Biochemist: The target is a glyoxalase-related protein domain-containing protein from Deinococcus: MNSDPQSVRDVKARARAIHDELKRQGHADVAYGNCLHQVAVQDGYRNWHTYSAKLRADAGLSKVKRTA

The starting nanobody, numbered sequentially along its chain, is: QVQLQESGGGLVQAGGSLRLSCAASGTLDDMISDGWYRQAPGKERELVASILFGGMLSYADSVKGRFTISRDNAKNTVYLQMNSLKPEDTAVYYCAVLYQDRGPGREVRSYWGQGTQVTVSS

Here is the predicted structure of the unmutated complex.
Amino acid sequence: MNSDPQSVRDVKARARAIHDELKRQGHADVAYGNCLHQVAVQDGYRNWHTYSAKLRADAGLSKVKRTA
Amino acid sequence: QVQLQESGGGLVQAGGSLRLSCAASGTLDDMISDGWYRQAPGKERELVASILFGGMLSYADSVKGRFTISRDNAKNTVYLQMNSLKPEDTAVYYCAVLYQDRGPGREVRSYWGQGTQVTVSS
Repeated sequence: MNSDPQSVRDVKARARAIHDELKRQGHADVAYGNCLHQVAVQDGYRNWHTYSAKLRADAGLSKVKRTA
Repeated sequence: QVQLQESGGGLVQAGGSLRLSCAASGTLDDMISDGWYRQAPGKERELVASILFGGMLSYADSVKGRFTISRDNAKNTVYLQMNSLKPEDTAVYYCAVLYQDRGPGREVRSYWGQGTQVTVSS
């Protein structure tokens, strides 16, 4: 069961694309978690935990605005 | 957009040293990696050394202890210091930058230099 909001899924897809390309180019030591961290840093956050929490909070706020 | 210019290749005797430079033009805000690759005639291109995520260093086993990758951010330039060169290191050396664009889809893109020849004579 995937309960991730679309915003979280989109960021995970970015990290997956980076991971896949780095492996294709011969970077065998790179973990998917490194790529999540990189995407979080690119978007101005300290780490993936902080970024995903923000994305989830924003998704909850957006749902409240639409139902009002 | 990024343009890459390699320099520093040449002919050197075994045991010698060379320093390659790769100057980049353009913004690198979303850069994922700087890397040096090499391709000998009739061989597949192989990763030699890289800087991932602005700090994680990686080297091919065949060059560990002999080659050092580094970056000067003020000059937007990545270097490969090659010491204790061997005839097996003879190849065209390419620098490459991997980055994620900011357009729709956030595509992962790579840019490559035109290459610089390194020839190590025995």

Structural biologist: All structures and binding effects here are computed rather than measured, so they may be mistaken.

Biochemist: What happens if the nanobody's Phe53, in CDR2, changes to Met?

Structural biologist: The design ranks worse, so Phe53 stays. Its ring rests against the target's Leu22, Val30, Asn34, Cys35 and Gln38, whereas Met keeps only Gln38. A slender chain probably cannot cover this patch as a broad ring does.

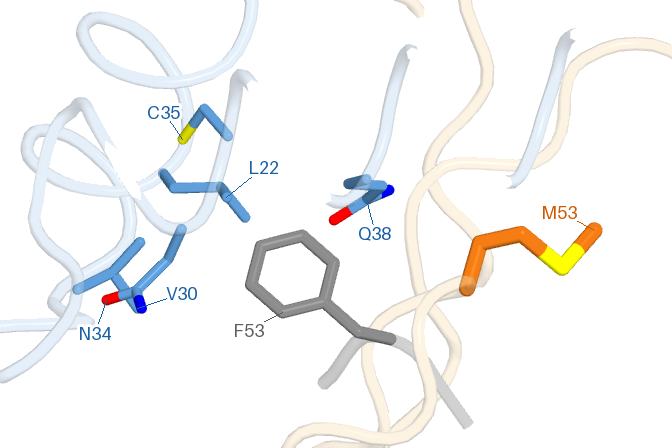
Phe53 to Met beside the target's Leu22, Val30, Asn34, Cys35 and Gln38, with the old side chain gray, the new one orange and target residues blue. The close-ups each come from a single predicted structure, whose polar contacts are dashed; the text follows the consensus of the predictions, so the two can differ.

Biochemist: And Asp30 to Asn, in CDR1?

Structural biologist: That is predicted to be harmless but brings no gain, so Asp stays. Asp lies against the target's Gln42 and makes a backbone hydrogen bond to it, while Asn hardly reaches it. Neither that contact nor the charge seems essential.

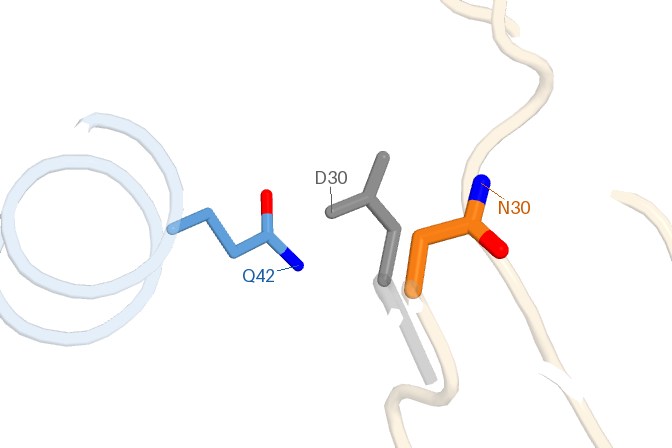
Asp30 to Asn, with the target's Gln42.

Biochemist: What about Val108 to Leu, in CDR3?

Structural biologist: Predicted affinity is higher, making this the best design so far. Val touches the target's helical Ala17, Ile18 and Glu21; Leu touches the first two, and its longer reach may suit their nonpolar surface. The nanobody's Tyr37 also gains a hydrogen bond to the backbone of the target's Gln25, and Ser110 gains one to the same residue.

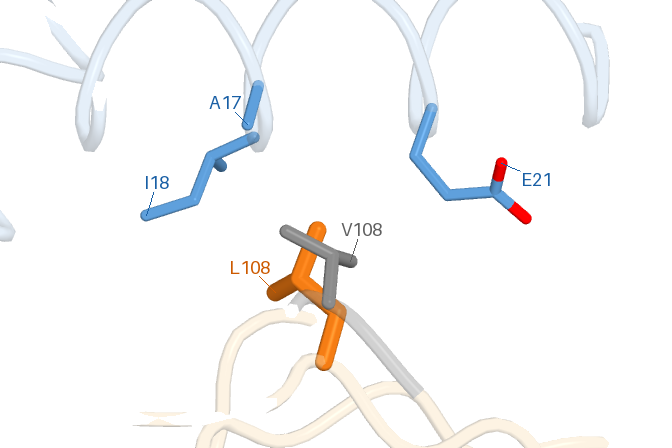
Val108 to Leu, with the target's Ala17, Ile18 and Glu21.

Biochemist: With Leu108 in place, how does Leu52 to Phe fare in CDR2?

Structural biologist: It is predicted to destabilize the complex. Phe keeps Leu's contacts with the target's Leu22 and His27 and adds Val30, but the nanobody's Met31 and Tyr37 lose hydrogen bonds. The ring may be too bulky to fit without disturbing them, so Leu remains.

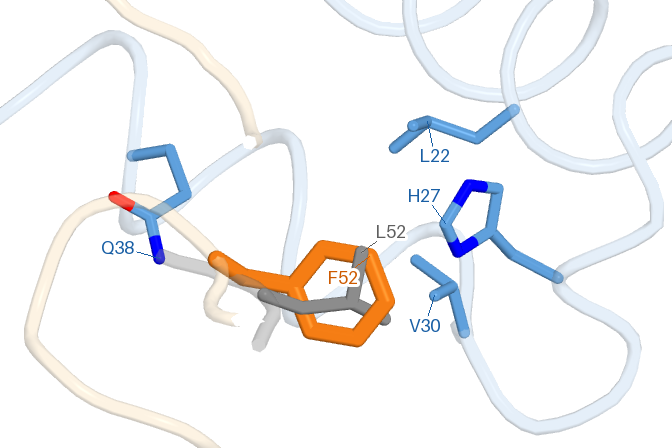
Leu52 to Phe, with the target's Leu22, His27, Val30 and Gln38.

Biochemist: Suppose CDR1's Ser33 changes to Pro.

Structural biologist: That ranks far worse and is dropped. Ser only grazes the target's Leu22, Gln25 and His27, and Pro grazes Gln38 instead. Next door, the nanobody's Ile32 loses its contact with Leu22. Proline restricts the backbone, so it probably bends the loop away from its preferred shape.

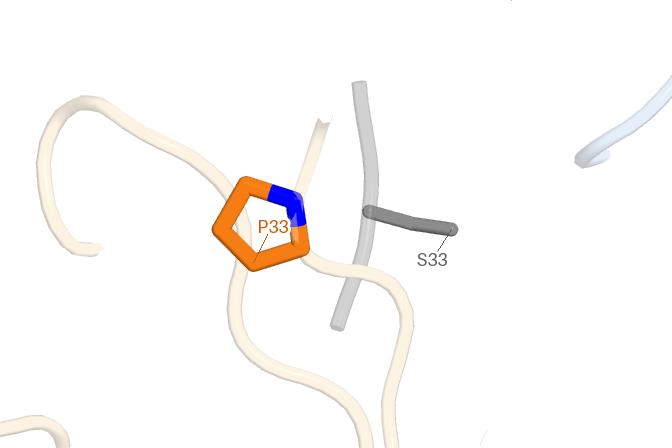
Ser33 to Pro, with the old binder overlaid on the new pose.

Biochemist: And Ser33 to Asp?

Structural biologist: Predicted affinity is about the same, so Ser stays. Asp makes firmer contact with the target's Leu22 and hydrogen-bonds to His27, while the nanobody's Tyr37 loses its bond to the Gln25 backbone. These may cancel, and the position seems to accept either small polar residue.

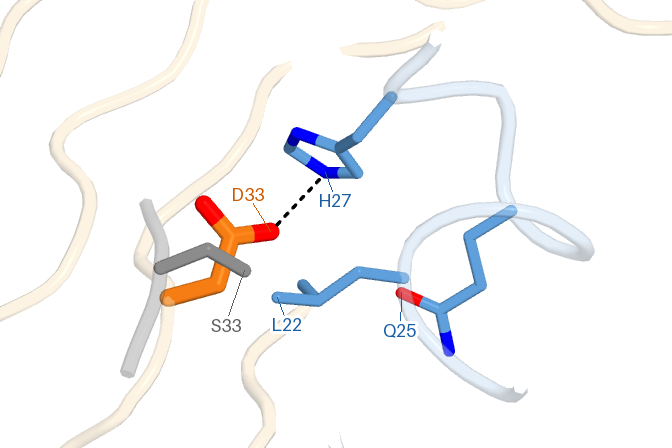
Ser33 to Asp, with the target's Leu22, Gln25 and His27.

Biochemist: What does Ser110 to Thr do in CDR3?

Structural biologist: The ranking is essentially unchanged, and Ser is retained. Both side chains carry a hydroxyl and both hydrogen-bond to the target's Gln25, so the extra methyl appears to matter little.

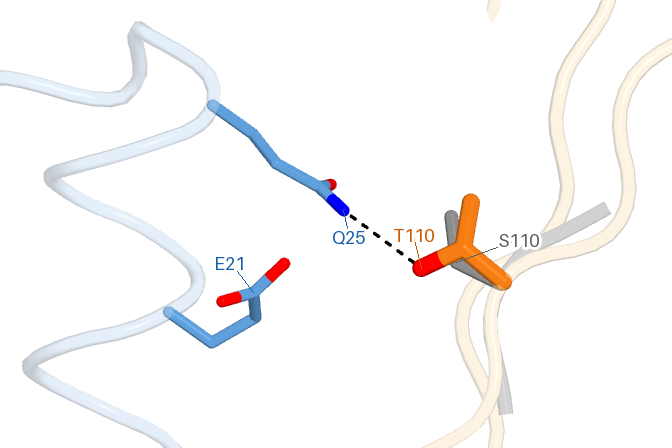
Ser110 to Thr, with the target's Glu21 and Gln25.

Biochemist: How about Leu108 to Ile?

Structural biologist: This is predicted to be harmful, so Leu stays. Ile keeps the target's Ala17 and Ile18 and adds Glu21, but the nanobody loses the Tyr37 bond to the Gln25 backbone and the Ser110 bond to Gln25. Like Val, Ile branches close to the backbone, a shape that may fit this helix less well.

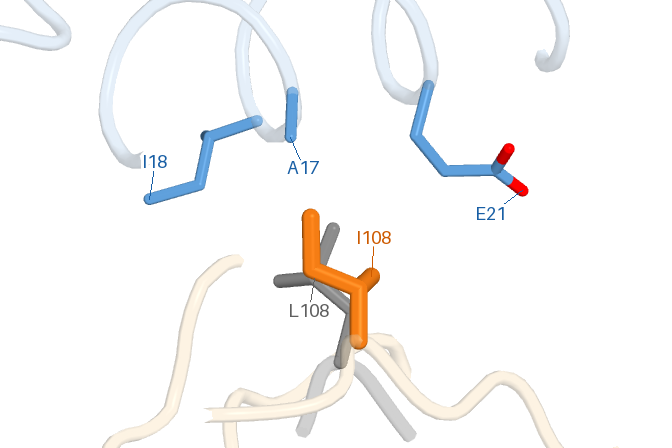
Leu108 to Ile, with the target's Ala17, Ile18 and Glu21.

Biochemist: Back in CDR1, what about Met31 to Leu?

Structural biologist: The design ranks better and becomes the best so far. Met makes a backbone hydrogen bond to the target's Gln38, which Leu only brushes in this model. The contacts don't explain the gain; perhaps Leu helps the loop hold its shape.

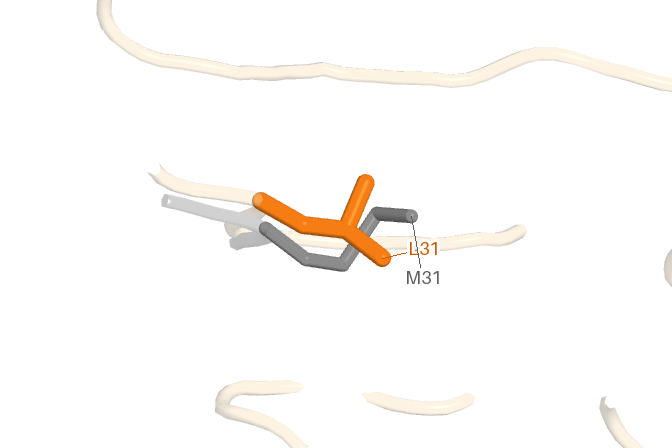
Close-up of Met31 to Leu.

Biochemist: With Leu31 carried forward, what comes of Ser110 to Asn?

Structural biologist: Predicted affinity is lower, and Ser remains. Asn keeps the hydrogen bond to the target's Gln25 and adds one to Glu21, but the nanobody's Gln100 loses its bond to Gln42. The amide may fit less comfortably than a compact hydroxyl, despite its extra bond.

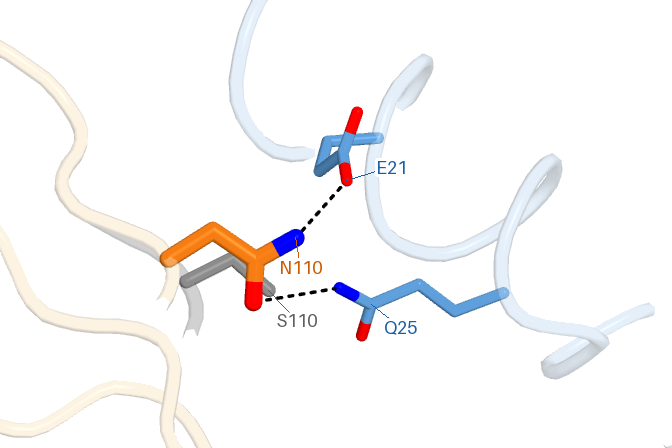
Ser110 to Asn, with the target's Glu21 and Gln25.

Biochemist: And Leu98 to Tyr, in CDR3?

Structural biologist: It is predicted to destabilize the complex greatly, so Leu stays. Leu sits against the target's Glu21 and Leu22, while Tyr trades Leu22 for Ile18. The nanobody's Phe53 also loses the target's Val30 and Asn34, which suggests that the larger ring unsettles the surrounding packing.

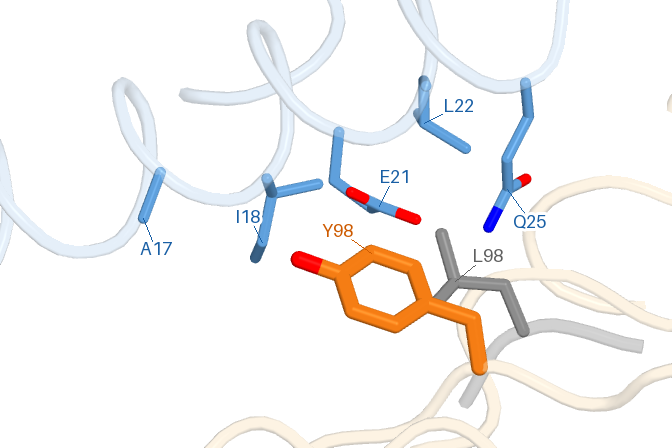
Leu98 to Tyr, with the target's Ala17, Ile18, Glu21, Leu22 and Gln25.

Biochemist: What about Gln100 to Thr, in the same loop?

Structural biologist: That is predicted to be helpful, giving a new best design so far. Both residues touch the target's Gln42 and hydrogen-bond to it, so the contacts alone don't account for the improvement. Being shorter, Thr may give up less freedom of movement to make that bond.

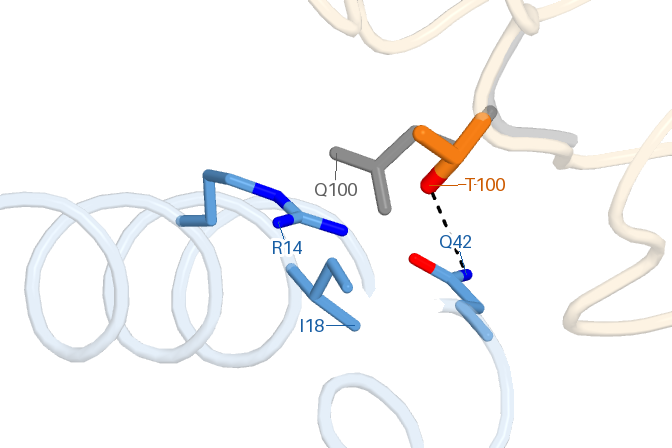
Gln100 to Thr, with the target's Arg14, Ile18 and Gln42.

Biochemist: Keeping Thr100, how does Leu31 to Glu compare?

Structural biologist: It ranks worse and is set aside. In these models both Leu and Glu make the backbone hydrogen bond to the target's Gln38. Glu finds no partner for its charge, and the nanobody's Leu52 loses the target's Leu22, though the cause is unclear.

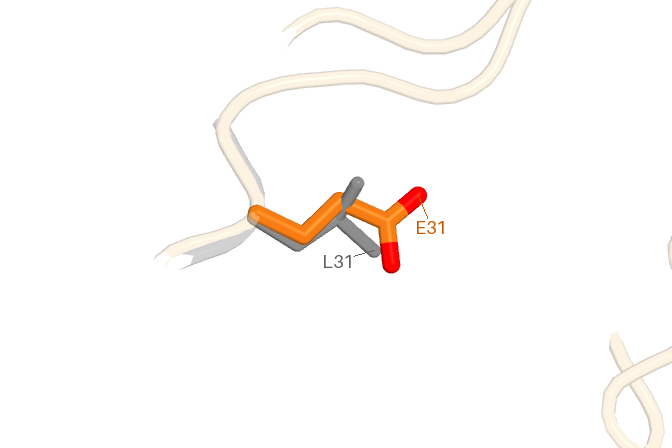
Close-up of Leu31 to Glu.

Biochemist: And its CDR1 neighbor, Ile32 to Arg?

Structural biologist: The design ranks far worse, so Ile stays. Ile nestles against the target's Ile18 and Leu22, whereas the Arg version yields no reliable placement on the target. Its contacts are therefore unknown, but a long, charged side chain probably suits this greasy patch poorly.

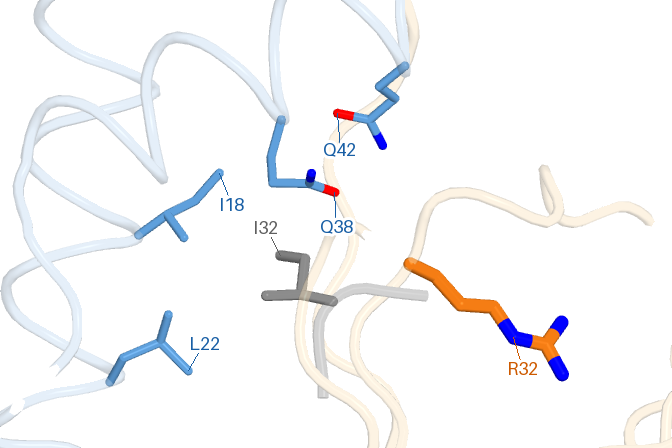
Ile32 to Arg, with the target's Ile18, Leu22, Gln38 and Gln42.

Biochemist: What happens with Leu31 to Tyr?

Structural biologist: Predicted affinity falls, and Leu is kept. The backbone bond to the target's Gln38 persists, and the ring adds no contact of its own. The interface offers no clear reason, so the preference for Leu may lie within the loop itself.

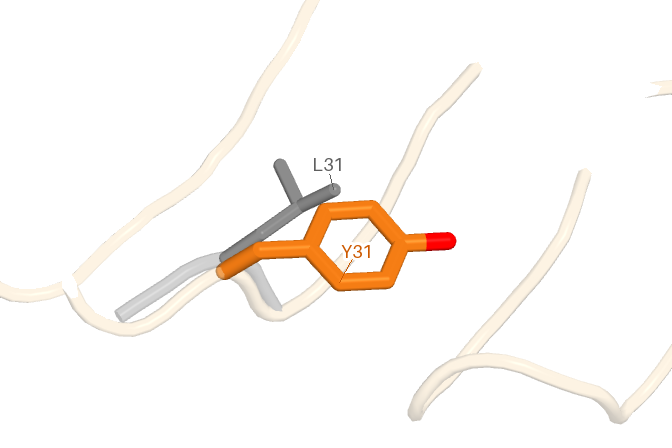
Close-up of Leu31 to Tyr.

Biochemist: How does Leu98 to Asp fare?

Structural biologist: It is predicted to be very harmful and is dropped. Leu's contacts with the target's Glu21 and Leu22 vanish, the nanobody shifts, and Asp merely skims the target's Val41. A carboxylate would likely repel Glu21 and leave Leu22 without a nonpolar partner. Together with Tyr, this suggests that both size and hydrophobicity matter here.

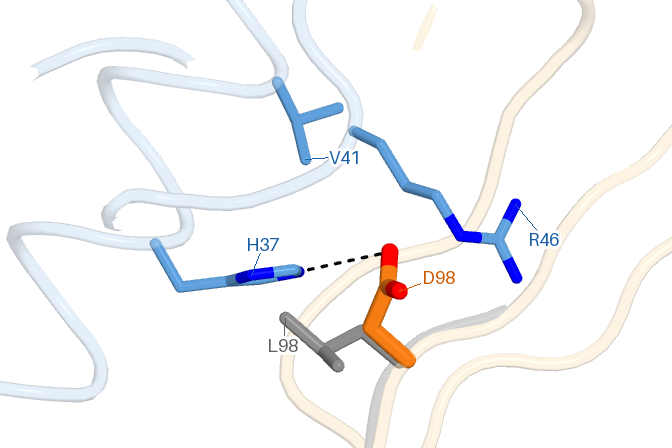
Leu98 to Asp, with the old binder overlaid on the new pose and the target's His37, Val41 and Arg46.

Biochemist: And Arg106 to Lys, in CDR3?

Structural biologist: The predicted effect is neutral, so Arg stays. Both form a salt bridge with the target's Asp43 and lie against its like-charged Arg14. Either positive side chain seems able to fill the role.

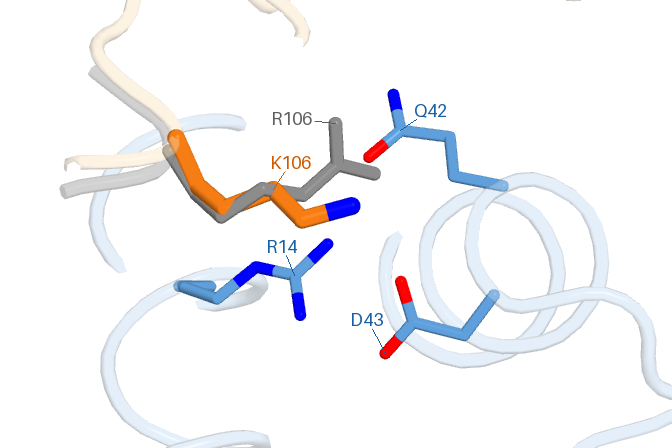
Arg106 to Lys, with the target's Arg14, Gln42 and Asp43.

Biochemist: Which design is best overall?

Structural biologist: The one combining Val108 to Leu, Met31 to Leu and Gln100 to Thr. It ranks far better than the start, and its interface is predicted with confidence. Its sequence is: QVQLQESGGGLVQAGGSLRLSCAASGTLDDLISDGWYRQAPGKERELVASILFGGMLSYADSVKGRFTISRDNAKNTVYLQMNSLKPEDTAVYYCAVLYTDRGPGRELRSYWGQGTQVTVSS

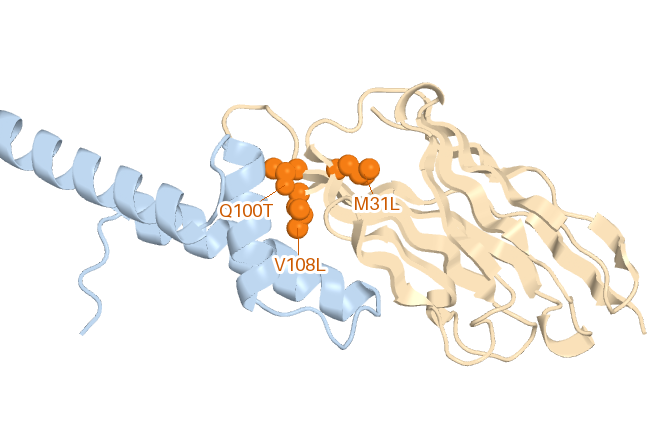
The final complex, with the target pale blue, the binder pale orange and the changed side chains as orange spheres.

Biochemist: So what does this target want from a binder?

Structural biologist: The predictions favor a closely fitted hydrophobic core. The nanobody's Ile32, Leu52, Leu98 and Leu108 cover the target's Ala17, Ile18, Glu21, Leu22 and His27, while the ring of Phe53 spans Leu22, Val30, Asn34 and Gln38. Leu is also preferred at binder position 31, for less obvious reasons.

Around that core, they favor small hydroxyl side chains: Thr100 for the target's Gln42, and Ser or Thr at 110 for Gln25, whose backbone also bonds to the framework's Tyr37. Arg or Lys at 106 pairs with the target's Asp43.

In the binder, they disfavor Arg at 32, Asp at 98, Glu at 31, Pro at 33, Met at 53, Asn at 110, Val or Ile at 108, and aromatic rings at 31, 52 or 98. Extra contacts alone do not ensure higher predicted affinity; a side chain that fits without disturbing its neighbors seems to matter more.